A protein surface rich in aromatic rings and prolines, with acidic residues among them, poses a double problem: a binder must cover nonpolar groups while leaving charges paired or solvated. The site on this DinB family protein was such a surface, and its partner was a 76-residue minibinder. All structures and outcomes described here came from calculation, not from experiment.

Target sequence: MNAKTALEAQFLATLAMLNQIVDRCPDEIWDDPSDENKVWHVAYHALFYAHLYLSQKDEEMEPWPKARENYNVLGDTMPFPPHDPVDHSIPYTKNDIHEYINFCREQVRQQIAVVDLEAAESGFFWIPLSKFELQLYNMRHLQSHVGELAHRLWIGGVSTDWIGQPE

Starting binder: MTIREQFERALRYIVKELLRDAGLDDDSVEGLSPEELIEIGEELKEMMKPAEFSDGTSAERRREYDELMRQMRSFP

Initially, the binder's first helix set I3 against target F48, Y49 and W126, and F7 against target F80, F125 and W126, while R4 and R9 paired with target carboxylates. Its second helix rested on target F125, and its third helix and tail reached target residues including Y53, P128 and Y137. Each step was compared with the parent sequence, the best design up to that point.

The first step, I3V+F75Y, came out ahead in the prediction. In helix 1, V3 kept the isoleucine's partners and added target L52. In the tail, Y75 retained backbone hydrogen bonds to target Y53 and Y137, while its packing shifted from target Y49 and F80 to P79 and F80. Either substitution could have improved the nonpolar fit, and both were carried forward.

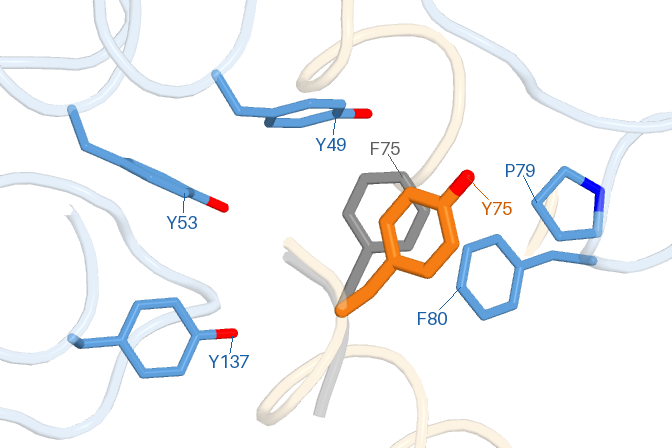
F75Y beside target Y49, Y53, P79, F80 and Y137, with the old side chain gray, the new one orange and target residues blue. These views use one predicted model apiece and draw its polar contacts as dashes; the description keeps to bonds found in a majority of the models.

M1V+L11G ranked worse than the new parent sequence. At the binder's N terminus, a backbone hydrogen bond to target E69 gave way to simple packing. Glycine removed the leucine's contact with target F125, and binder R9 lost its salt bridge to target D84. Glycine may also have loosened helix 1, although its effect was not isolated.

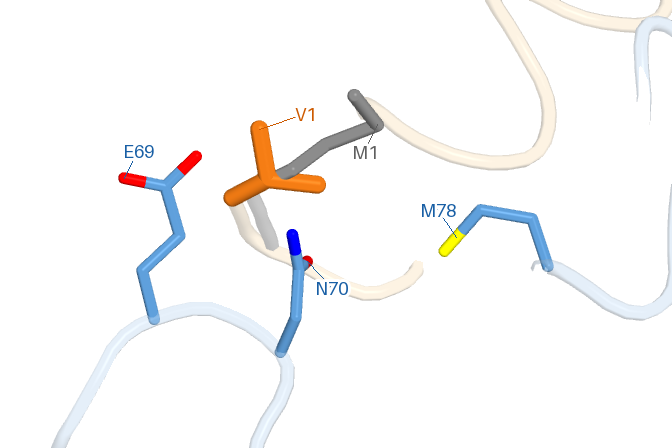
M1V with target E69, N70 and M78.

The predicted effect of M72Y+R73H, in helix 3, was strongly negative. Binder M72 had lain against target F125 and W126, whereas tyrosine met target P128 instead. H73 left that proline and hydrogen-bonded to target Y137. The new bond apparently could not make up for the packing lost on the aromatic pair.

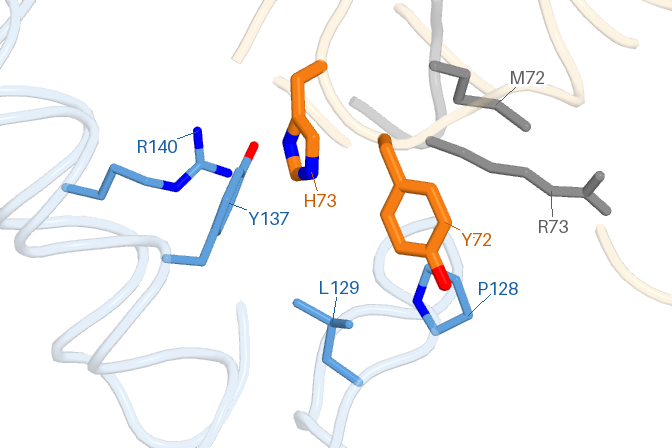
M72Y+R73H near target P128, L129, Y137 and R140, with the old binder superimposed on the new pose.

Y75R+P76L fell far behind in the prediction. The parent's tail had covered target Y49, P79, F80 and H141 and made backbone hydrogen bonds to target Y53 and Y137. Arginine and leucine only grazed the target tyrosines. An aromatic ring followed by a rigid proline probably supplied both a packing surface and a backbone shape suited to those bonds.

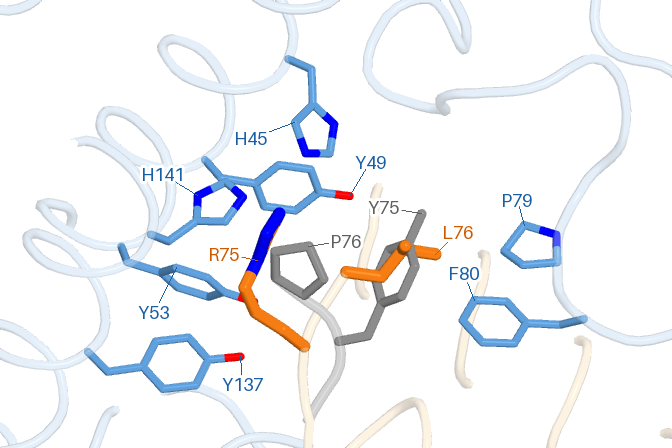
Y75R+P76L among target H45, Y49, Y53, P79, F80, Y137 and H141.

Y65W ranked about level with the parent sequence and was not kept. Neither ring at this helix 3 position made a lasting contact with the target, so the larger one had little to offer. Binder M1 lost its hydrogen bond to target E69, and R73 its contact with target P128, without evident cost.

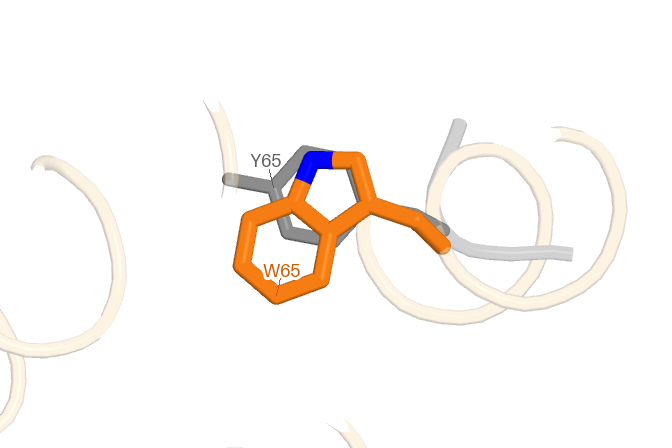
Y65W, with no target residue near enough to be drawn.

S74N had a positive predicted effect and entered the parent sequence. Serine and asparagine, at the end of helix 3, each merely brushed target Y137, so the contacts did not explain the gain.

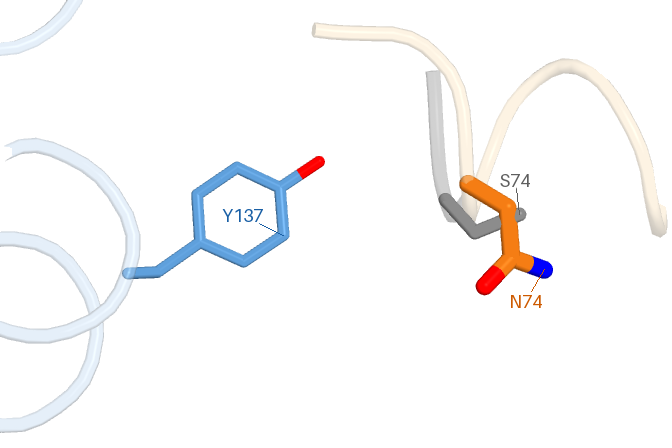
S74N next to target Y137.

With F7W+N74I, the design ranked worse. Tryptophan met the same target rings as phenylalanine, F80, F125 and W126, and isoleucine stayed at the fringe of target Y137. Some contacts formed elsewhere, but binder I38 left target F125 and Y75 lost its backbone bond to target Y53. The bulkier ring may have displaced its neighbors, or the branched isoleucine may have disturbed the tail.

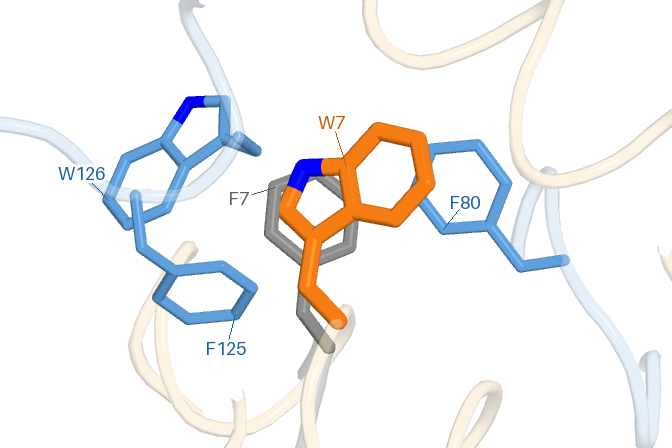
F7W among target F80, F125 and W126.

M1D+A10L came out far behind in the prediction. Binder M1 had only skimmed target E69 and N70 in this parent; aspartate made a backbone hydrogen bond to E69 but brought like charges together. In helix 1, A10 had fitted against target P81, whereas leucine met target F80, and binder R9 lost its packing with target P82. Repulsion and crowding were both plausible causes.

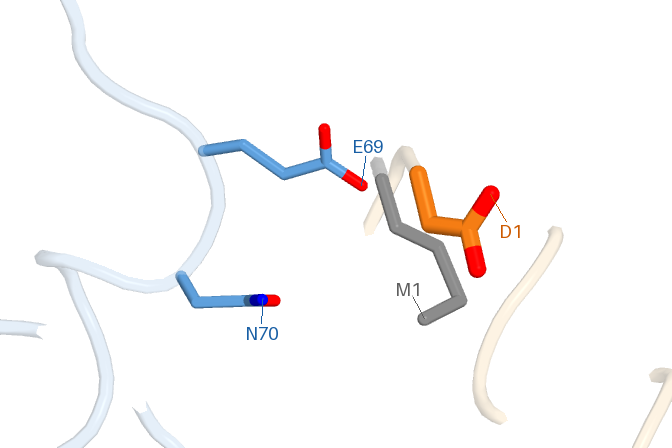
M1D beside target E69 and N70.

For M1R+P34L, the predicted effect was also large and negative. Arginine found no stable partner, although the methionine had been near acidic target E69. In helix 2, leucine added target W126 to the proline's contact with target F125, yet binder R4 lost its salt bridge to target E59 and its packing with target D58 and E59. Disturbing that charged cluster may have outweighed the added nonpolar contact.

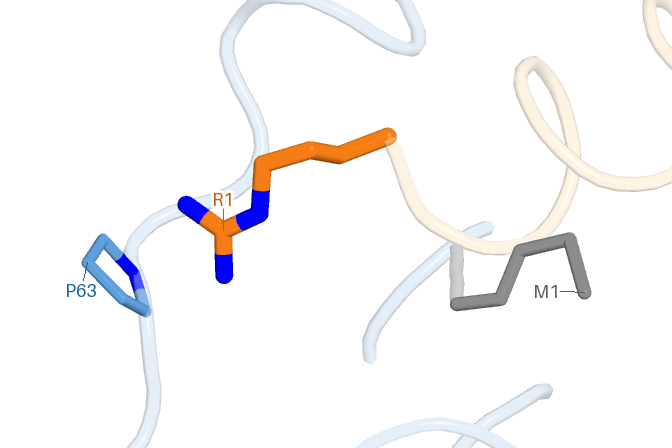
M1R and target P63, with the old binder overlaid on the new pose.

F7H left the ranking essentially unchanged, and the parent sequence was retained. Histidine still lay against target F80, F125 and W126, suggesting that a smaller, more polar ring could serve in this background. Gains elsewhere, including binder M1 against target M78, may have balanced losses such as binder I38 against target F125.

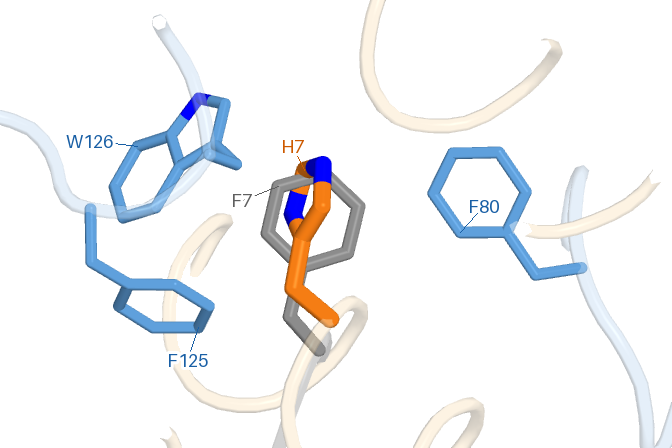
F7H with target F80, F125 and W126.

Q71E+M72I ranked worse. Both helix 3 positions kept their partners, target F80 and W126 respectively, but binder V3 lost target L52 and Y75 lost its backbone bond to target Y53. A carboxylate is a poor match for an aromatic face, and isoleucine is less adaptable than methionine, so either substitution could have been responsible.

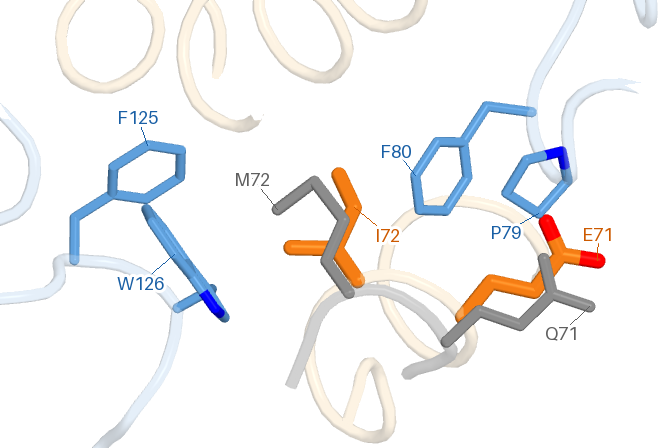
Q71E+M72I near target P79, F80, F125 and W126.

The single substitution R4N put the design far behind in the prediction. From helix 1, arginine had formed salt bridges with target D58 and E59. The shorter, neutral asparagine hydrogen-bonded to target D58 and touched target F125 and W126, but could compensate neither charge. Because nothing else was substituted, this was good evidence that the acidic pair favored a long, positively charged side chain.

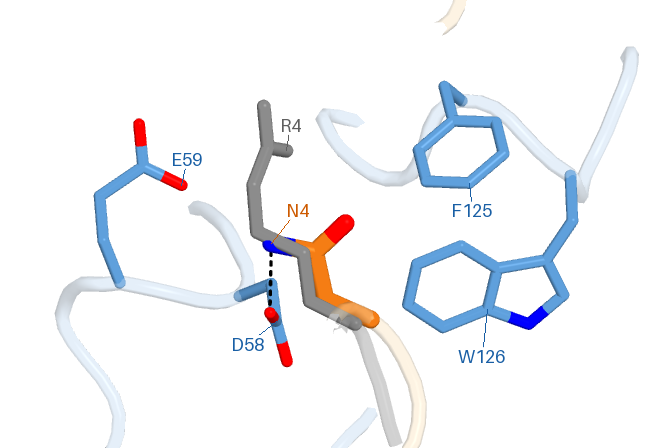
R4N beside target D58, E59, F125 and W126.

Q6M+Q71G came out ahead in the prediction, and both substitutions were carried forward. In helix 1, glutamine had contacted target M78, whereas methionine extended along target M78, P79 and F80. Glycine gave up most of Q71's contact with target F80, while binder M1 gained target N70 and M78, and P76 gained target H45. A flexible nonpolar chain on a nonpolar loop was an attractive explanation, but the two contributions could not be separated.

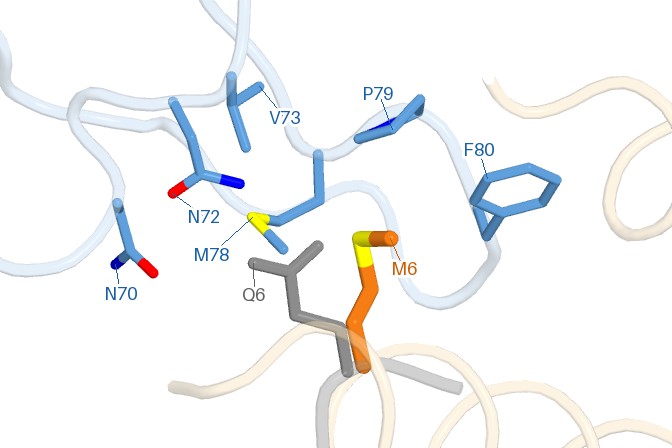
Q6M with target N70, N72, V73, M78, P79 and F80.

F7H, applied to this new parent sequence, ranked worse. Histidine again kept the phenylalanine's aromatic partners, but now binder M6 lost target F80, A10 lost target P81 and E35 lost target F125. A substitution that had been neutral earlier thus carried a cost, perhaps because the new packing around M6 depended on phenylalanine beside it.

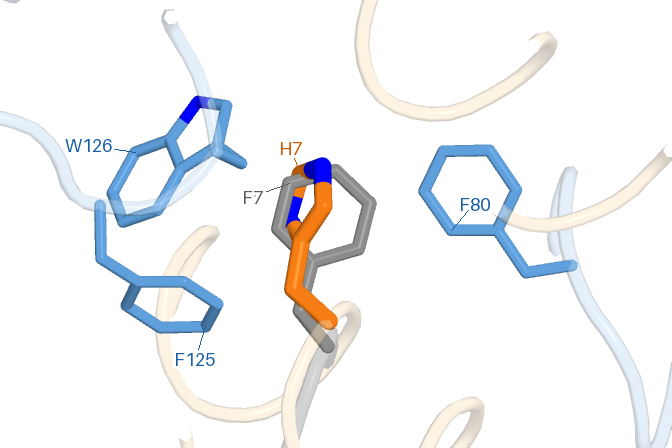
F7H amid target F80, F125 and W126.

The predicted effect of I14V was negligible, and it was not adopted. Both side chains in helix 1 made only glancing contact with target P81, so removing one carbon probably changed little buried surface.

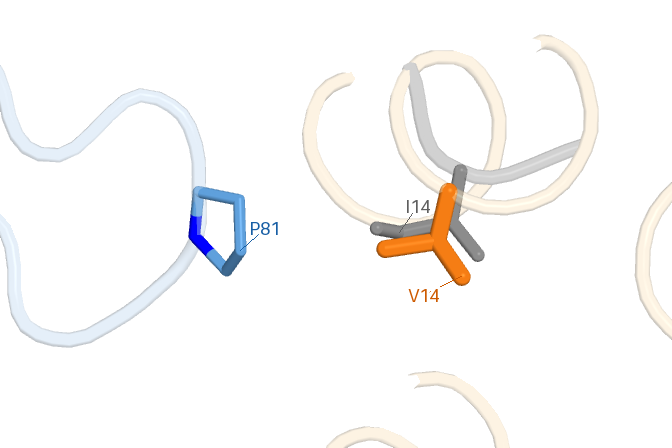
I14V near target P81.

F7H+M72I came out behind in the prediction. H7 retained the contacts of F7, but I72 met target F80 in place of target F125 and W126. Binder E35 and I38 also left target F125, although E8 gained it. Since histidine alone had already ranked worse in this parent, the isoleucine's share was uncertain.

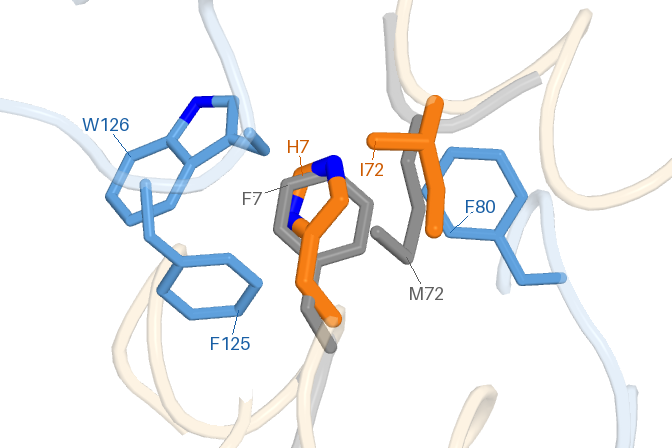
F7H+M72I with target F80, F125 and W126.

R73P ranked worse as well. Proline preserved the contact with target P128 and added a backbone hydrogen bond to target Y137, but binder Y75 lost its hydrogen bonds to target Y49 and Y53. Constraining the backbone near the end of helix 3 may have pulled the tail out of register.

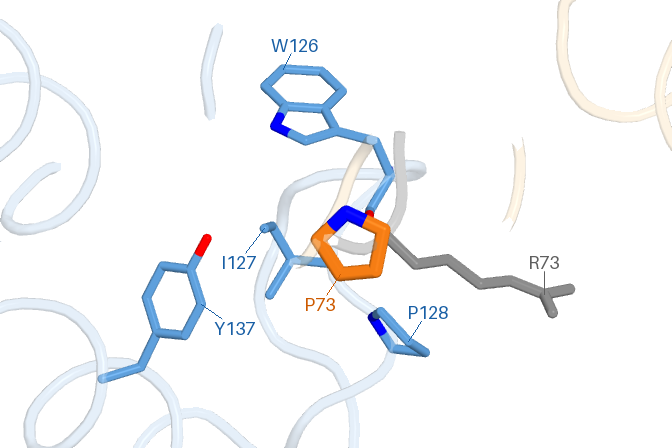
R73P beside target W126, I127, P128 and Y137.

The best design overall was therefore I3V+Q6M+Q71G+S74N+F75Y. It ranked far better than the starting binder, and its interface was predicted with confidence.

Final sequence: MTVREMFERALRYIVKELLRDAGLDDDSVEGLSPEELIEIGEELKEMMKPAEFSDGTSAERRREYDELMRGMRNYP

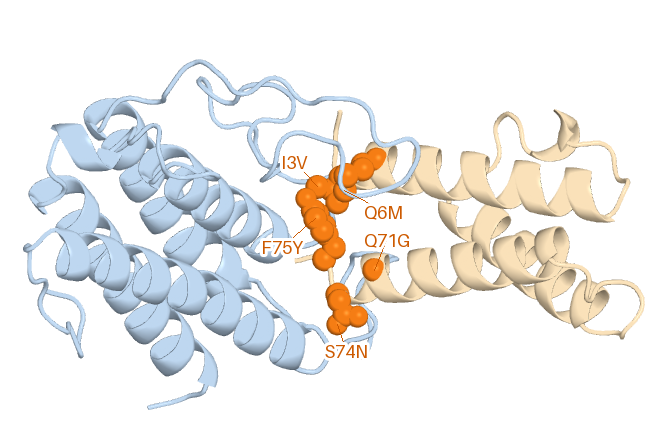
The final complex, with the target pale blue, the binder pale orange and side chains that differ from the start as orange spheres.

For this target, the predictions favored a closely fitted nonpolar face flanked by salt bridges. On binder helix 1, that meant compact V3 against target F48, Y49, L52 and W126, flexible M6 along target M78 to F80, phenylalanine at position 7 among target F80, F125 and W126, and small A10 against target P81. The clearest preference was for arginine at position 4, opposite target D58 and E59, while R9 paired with target D84. Binder L11, P34, I38 and pliable M72 covered target F125. In the tail, aromatic Y75 and rigid P76 presented their backbone to target Y53 and Y137, and asparagine was preferred to serine just before them.

The predictions disfavored replacing R4 with a short neutral residue, placing proline at position 73, and using histidine at position 7 once M6 and G71 were present. Paired substitutions argued, with less certainty about the individual cause, against a charged residue at position 1, extra bulk at positions 7, 10 or 34, glycine at 11, replacement of M72, and loss of the tail's rings.